# Shaping a nanobody against V-type ATP synthase subunit F

The target is subunit F of a V-type ATP synthase from the Terrabacteria group, or possibly one domain of it.

Target sequence: MDELVLFSNKSEAILFKAIGFLVHVVKDEEEITEILKELPKEVKVIAYDTFFTSFFTEYTKNQKQLYPLYLPLPFNTEDEGKAISEMKESIRKSIGIDLL

Starting nanobody: QVQLQESGGGLVQAGGSLRLSCAASERISGSYIVGWFRQGPGKEREFAAAINWGDGSTYYADSVKGRFTISRDNDKNTVYLQMNSLKPDDTAVYYCAALLLKANRNYGGGRVELYWGQGTQVTVSS

In silico complex, binder last:
């Protein structure tokens, strides 16, 4: 039963298969778009790695249906140095504190 | 914070067996899934096996089904990978990984913590 779907850019996300997710390990937004076109109707939850937050925020902005539920799922494995840099810069811009 | 340490790798002839162990440095709160990945020479890291802590469910890559068995020992906070009928293609560095799904109390959602071991070499000779 394919009610739970996960999108992530991390290969270790495949471990979610052990709790019943249909897992798509994808490298970019074009792959996500293609998969979403063919998504089974029984899908109730789309969990997504927050690496793809920009895509899913835009994709869902006009969503009016109750299902599927779109659930951001932060992975705290520190996605390369890029994610850390962006977090530090966001904090600096928001509250004026340099964490380094 | 959580450290994973693999052991049990080595050199074995084709058709032989090995048992890998993955010990966690401390008991992990919340729900977690533990699995094994492997990286052969010149290849990308690939999934081998996983076990769900909550209900004991297991998943295997097609390439290892029927030959590998994942299990755990609650008292020792350790996960095992029993590898039977080994083939030269099973030669790889084997990595233990733990995925912890935690409630995010401030958001009402969840979050994922990922931890990796250092790897243990398995070499299968013909």
């Amino acid at each position: 039963m394919d009610e739970l779907v996960l999108f992530s850019n991390k290969s270790e996300a495949i471990l979610f298969k052990a709790i019943g997710f249909l897992v798509h390990v994808v490298k970019d937004e074009e792959e996500i778009t293609e998969i979403l076109k063919e998504l089974p109707k029984e899908v109730k939850v789309i969990a997504y790695d927050t690496f793809f937050t920009s895509f899913f925020t835009e994709y869902t902005k006009n969503q009016k249906q109750l299902y599927p539920l779109y659930l951001p799922l932060p992975f705290n494995t520190e996605d390369e140095g890029k994610a850390i840099s962006e977090m530090k810069e966001s904090i600096r811009k928001s509250i004026g504190i340099d964490l380094l | 914070q959580v450290q994973l340490q693999e052991s049990g790798g080595g050199l074995v002839q084709a058709g032989g067996s090995l048992r890998l162990s993955c010990a966690a440095s401390e008991r992990i709160s919340g729900s977690y899934i533990v699995g094994w990945f492997r990286q052969g020479p010149g290849k990308e890291r690939e999934f081998a096996a996983a076990i769900n802590w909550g209900d004991g469910s297991t998943y295997y890559a097609d390439s290892v089904k029927g030959r590998f068995t994942i299990s755990r020992d609650n008292d020792k906070n350790t996960v095992y990978l029993q590898m039977n009928s080994l083939k030269p293609d099973d030669t790889a560095v084997y990595y233990c990984a733990a995925l912890l799904l935690k409630a995010n109390r401030n958001y009402g959602g969840g979050r994922v913590e990922l931890y990796w071991g250092q790897g243990t070499q398995v070499t299968v000779s013909s």

The starting site combines a largely hydrophobic target helix, S11 to I19, with a strand and loop spanning L73 to T77. Numbering is sequential along each chain and follows no antibody scheme. All structures and outcomes here are computed rather than measured, so real binding may differ.

Each step alters the template, meaning the best design so far, and only improvements are carried forward.

## Step 1

Q: What do the binder substitutions G110A and E113Y do in CDR3?

A: They come out behind in the prediction. G110 grazes target P72, L73 and P74, while E113 rests against target N76. Both replacements add bulk, but the variant has no reliable pose to show which matters.

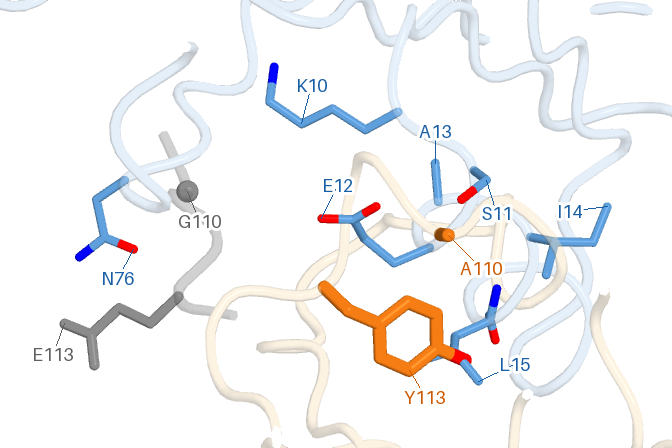
G110A and E113Y overlaid on the earlier pose near target K10 to L15 and N76, with old side chains gray, new ones orange and target residues blue. Only one of the repeated predictions is pictured each time, with dashes for its possible hydrogen bonds; only those that persist from model to model count as bonds in the text.

## Step 2

Q: How does the binder fare with I33Y and G35D in CDR1?

A: It underperforms in silico. I33 lies against target L15 and I19, and G35 brushes L15. A larger ring or a charge may suit this greasy patch poorly, though the new contacts are uncertain.

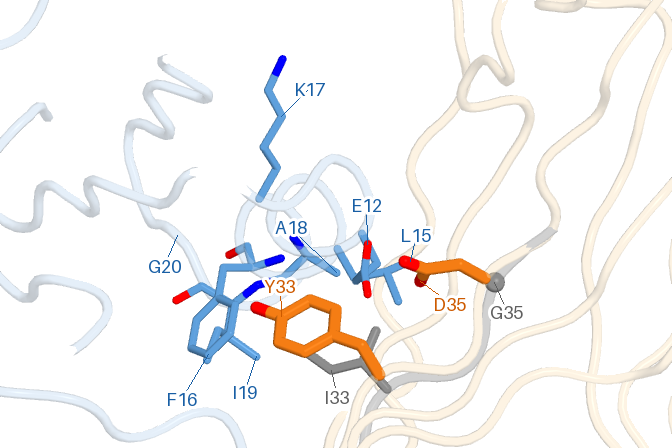
I33Y and G35D overlaid on the earlier pose near target L15 and I19.

## Step 3

Q: What follows from R111S in the binder's CDR3?

A: It is predicted to be harmless, and the template stays. The pose shifts, yet serine contacts target P74 as arginine does, suggesting that the long, positive side chain adds little.

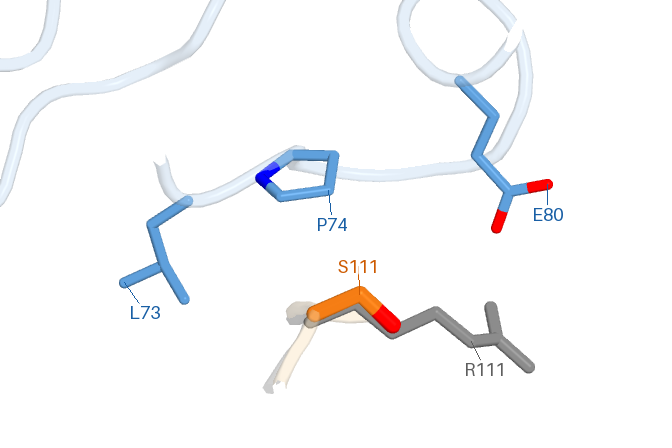
R111S near target P74, with the old binder overlaid on the new pose.

## Step 4

Q: What happens with Y59D in CDR2 and L99N in CDR3?

A: Computed binding goes down, with no dependable pose. Binder Y59 covers target K17 and A18 and hydrogen-bonds to the K17 backbone, while binder L99 meets target L15 and F16. Small, polar replacements probably give up packing along the helix.

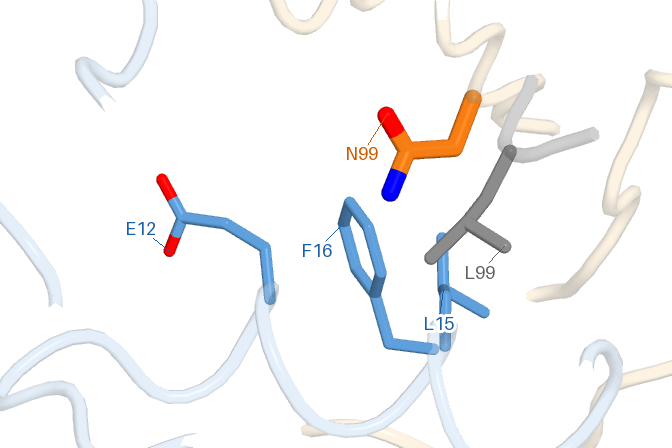
Binder L99N beside target E12, L15 and F16.

## Step 5

Q: What does the binder's charge reversal E113K do?

A: It is predicted to be harmful. E113 touches target N76, whereas the lysine variant cannot be placed reliably. The position may prefer a negative charge, though contact with a neutral asparagine does not explain why.

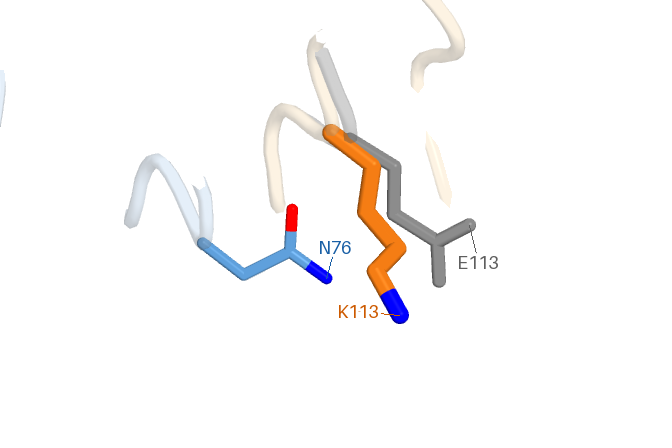
E113K overlaid on the earlier pose beside target N76.

## Step 6

Q: How do N52H in CDR2 and V112L in CDR3 compare with the template?

A: The pair underperforms in silico. N52 touches target I19 and hydrogen-bonds to the A18 backbone. V112 nestles among target F16, L73 and F75, making backbone hydrogen bonds with P74 and N76. Larger residues could disturb either fit, but the variant's pose is unresolved.

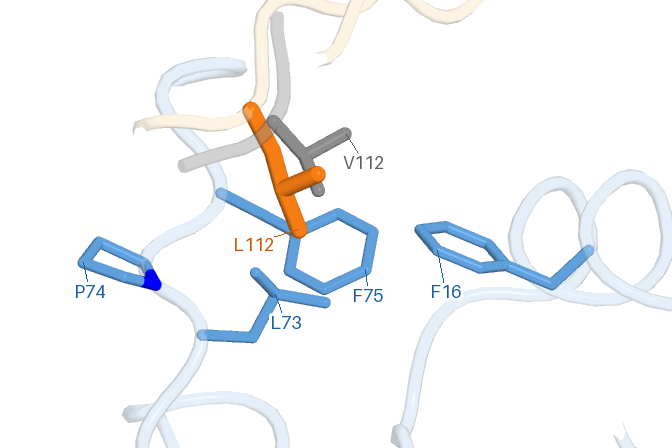
V112L overlaid on the earlier pose among target F16, L73 and F75.

## Step 7

Q: What comes of replacing binder glycines through G35N and G110Y?

A: The variant comes out behind in the prediction and lacks a clear pose. G35 skims target L15, and G110 skims target P72 to P74. Either site may need glycine's small size or backbone freedom.

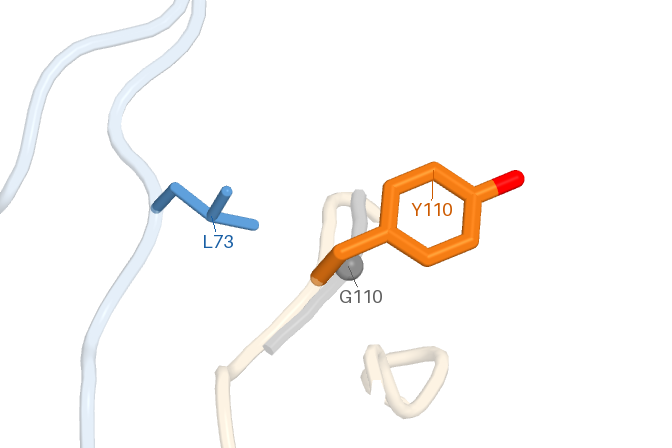
G110Y overlaid on the earlier pose beside target L73.

## Step 8

Q: What is the effect of L101E in CDR3?

A: Computed binding goes down. Binder L101 only lightly touches target I19, but a charge in those hydrophobic surroundings may be costly. Where the glutamate would sit is unclear.

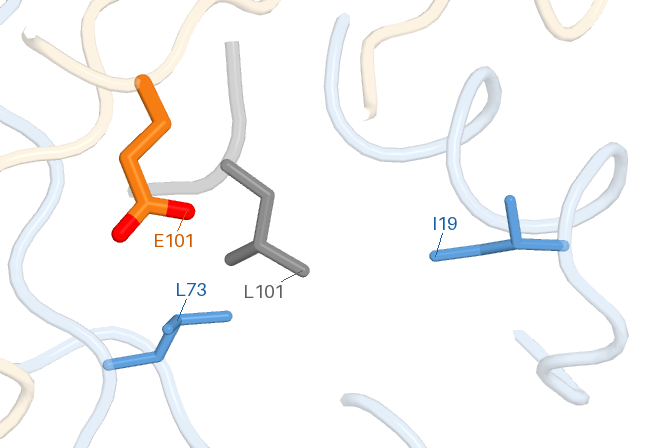
L101E overlaid on the earlier pose near target I19 and L73.

## Step 9

Q: How does the binder respond to I33Q with V112M?

A: These substitutions are predicted to be harmful, leaving no trustworthy pose. Glutamine brings polarity where I33 meets target L15 and I19. Methionine may fit less neatly than valine among target F16, L73 and F75. Either could be responsible.

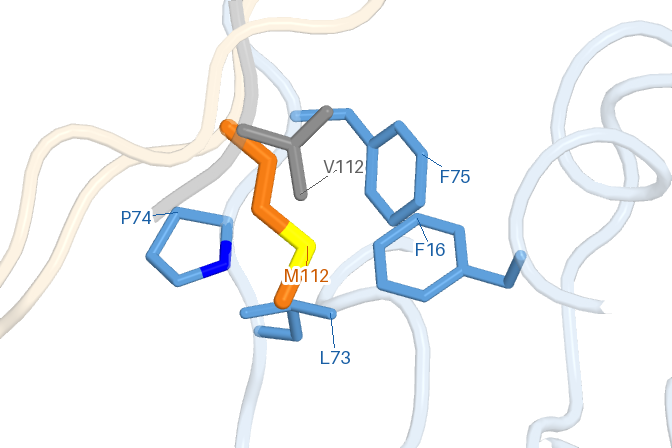
V112M overlaid on the earlier pose among target F16, L73 and F75.

## Step 10

Q: What do binder N52I and R111Q do together?

A: They come out about level in the prediction and are not kept. I52 lies against target A18 and I19 without asparagine's hydrogen bond, while Q111 retains target P74 and adds T77. In the shifted pose, binder Y107 gains target T50 and P72, but binder I33 loses target L15 and binder F37 loses target S11. These changes may cancel out.

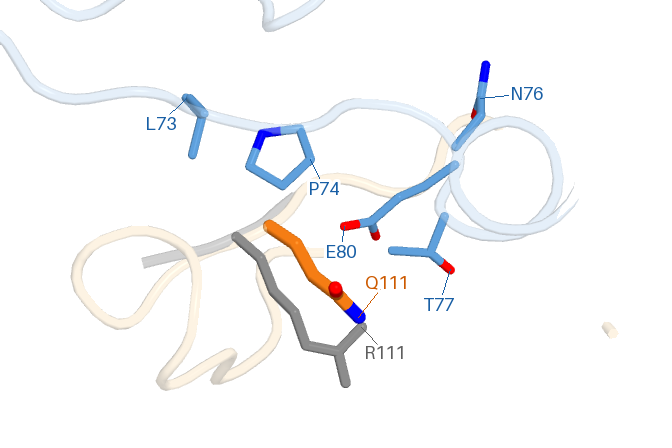
R111Q near target P74 and T77.

## Step 11

Q: What if binder N52I is paired with G110E?

A: This pair underperforms in silico, and its contacts are uncertain. Isoleucine cannot make asparagine's hydrogen bond to target A18, but step 10 tolerates that. Suspicion therefore falls on glutamate replacing the glycine near target L73.

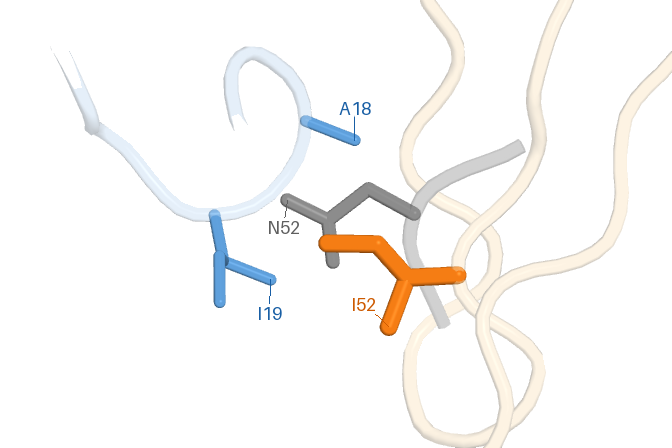
N52I beside target A18 and I19.

## Step 12

Q: And if binder N52I is paired with G110Q?

A: Computed binding again goes down, without a reliable pose. Glutamine is neutral, so charge alone seems an unlikely explanation. Crowding near target L73 or lost flexibility would fit every replacement of G110, though none is tested alone.

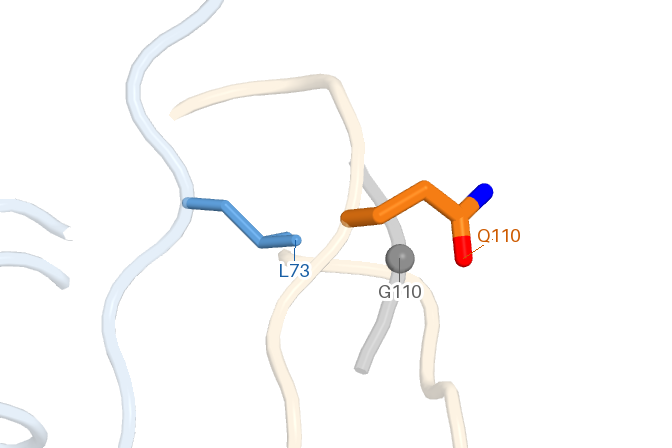
G110Q beside target L73.

## Step 13

Q: What results from A103I and E113D in CDR3?

A: The variant comes out ahead in the prediction and becomes the template. The pose shifts, and D113 only grazes target N76 and E80, where E113 rests against N76. Neither residue at position 103 touches the target consistently. These contacts do not explain the gain.

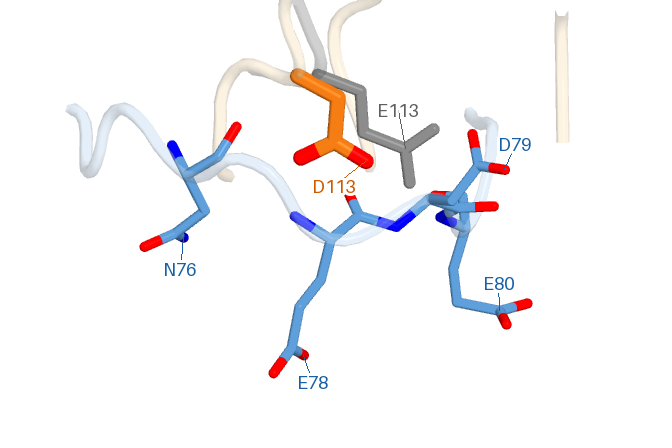
E113D near target N76 and E80, with the old binder overlaid on the new pose.

## Step 14

Q: How do K102F and R111E in CDR3 fare?

A: They are predicted to be helpful, and both are kept. K102 has no lasting contact, whereas F102 reaches target R92, I97 and L99. E111 retains target P74, adding a hydrogen bond to N76 and a salt bridge with R92.

As the pose shifts, binder S31 meets target L99, and binder I103 touches target L100 and makes a backbone hydrogen bond with target D98. Hydrophobic packing and charge pairing may both contribute.

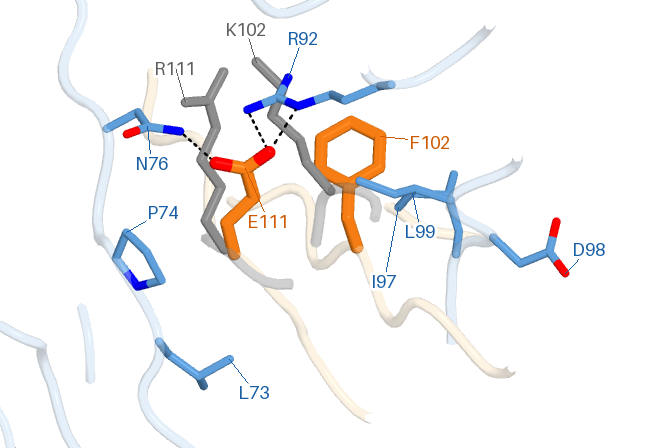
R111E and K102F near target N76, R92 and I97, with the old binder overlaid on the new pose.

## Step 15

Q: What does L99P do in the binder?

A: Computed binding goes down sharply, and the pose becomes uncertain. The leucine sits against target L15 and F16. Proline probably sacrifices that packing, and its ring may distort the base of CDR3.

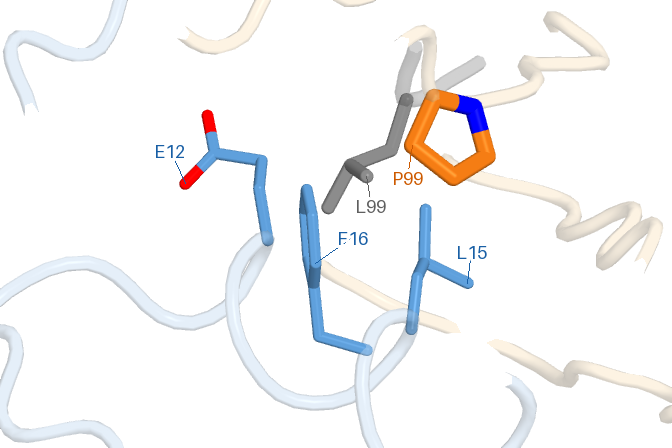
Binder L99P beside target E12, L15 and F16.

## Step 16

Q: How does L114V in CDR3 compare with the template?

A: It outperforms the template by a wide margin in silico and is kept. Valine preserves leucine's contacts with target E12 and F75 and its backbone hydrogen bond with N76, adding packing against N76 and a backbone bond with E78.

Binder I33, A50 and L99 gain target F16, L15 and E12 respectively, while binder N104 loses target I97. The shorter, beta-branched residue may help the backbones pair closely.

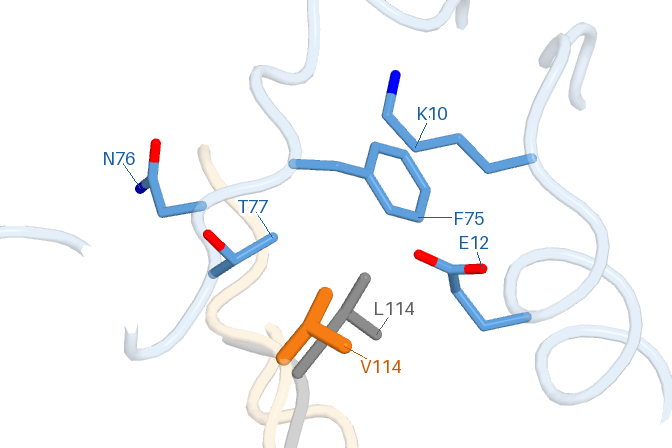
L114V among target E12, F75 and N76.

## Step 17

Q: What happens when the binder takes G35N and Y59R?

A: It comes out far behind in the prediction, with no dependable pose. G35 brushes target L15, while Y59 lies on target K17 and A18 and hydrogen-bonds to K17. Asparagine may crowd the helix, and arginine may repel K17.

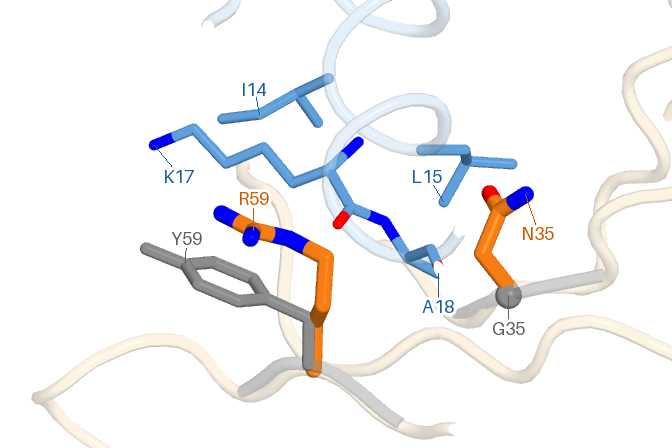
Y59R and G35N overlaid on the earlier pose near target L15, K17 and A18.

## Step 18

Q: What is the effect of binder L101V?

A: Computed binding goes up, and the substitution is kept. In this template L101 contacts target F16, L73, L99 and L100, whereas valine contacts target F16 and I97. Binder I103 gains target L99 and binder R105 gains target L69, while binder F102 loses target I97. A smaller residue that stays hydrophobic, unlike glutamate, may let its neighbors settle better.

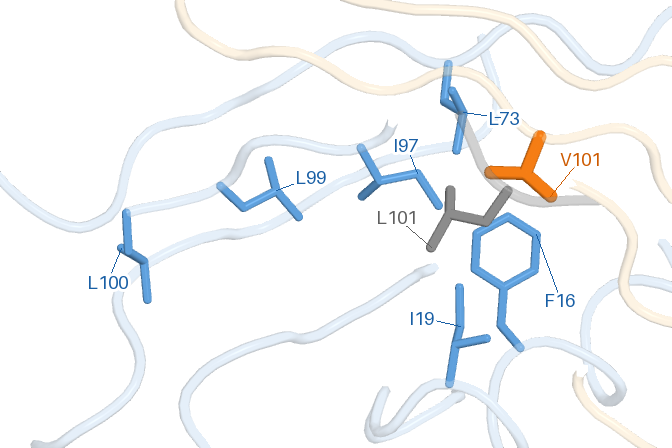
L101V among target F16, L73, I97, L99 and L100.

## What this target wants

The best design carries L101V, K102F, A103I, R111E, E113D and L114V. It comes out far ahead of the start in the prediction, with a confidently modelled interface.

Final sequence: QVQLQESGGGLVQAGGSLRLSCAASERISGSYIVGWFRQGPGKEREFAAAINWGDGSTYYADSVKGRFTISRDNDKNTVYLQMNSLKPDDTAVYYCAALLVFINRNYGGGEVDVYWGQGTQVTVSS

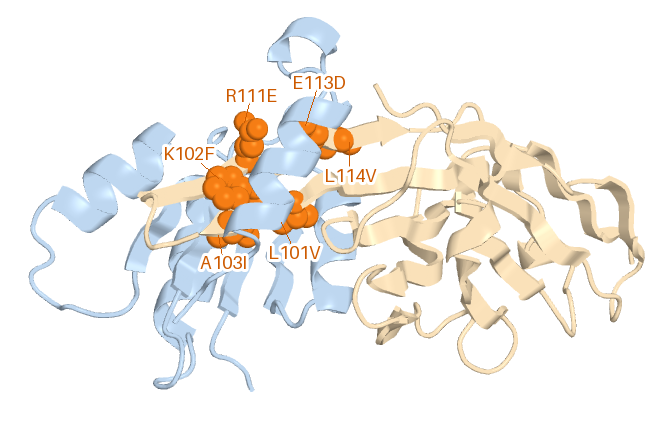
The final complex, with the target pale blue, the binder pale orange and side chains that differ from the start as orange spheres.

The predictions favor hydrophobic cover for the target helix around L15 and F16, supplied by binder I33, F37, F47 and L99, with Y59 against target K17 and A18. Compact valines suit binder positions 112 and 114, whose backbones pair with the target loop around N76.

They also favor nonpolar residues at binder positions 101 to 103, facing target F16, I95, I97 and L99. Acidic residues appear to suit positions 111 and 113: both end up in salt bridges with target K88, and D113 also pairs with target R92. Positions 102, 103, 111 and 113 improve only in paired substitutions, so their individual shares are unknown.

The predictions disfavor binder proline at 99, glutamate at 101 and lysine at 113. Paired substitutions also argue, less directly, against replacing G35 or G110, enlarging V112, or putting more polar residues at 33, 59 or 99.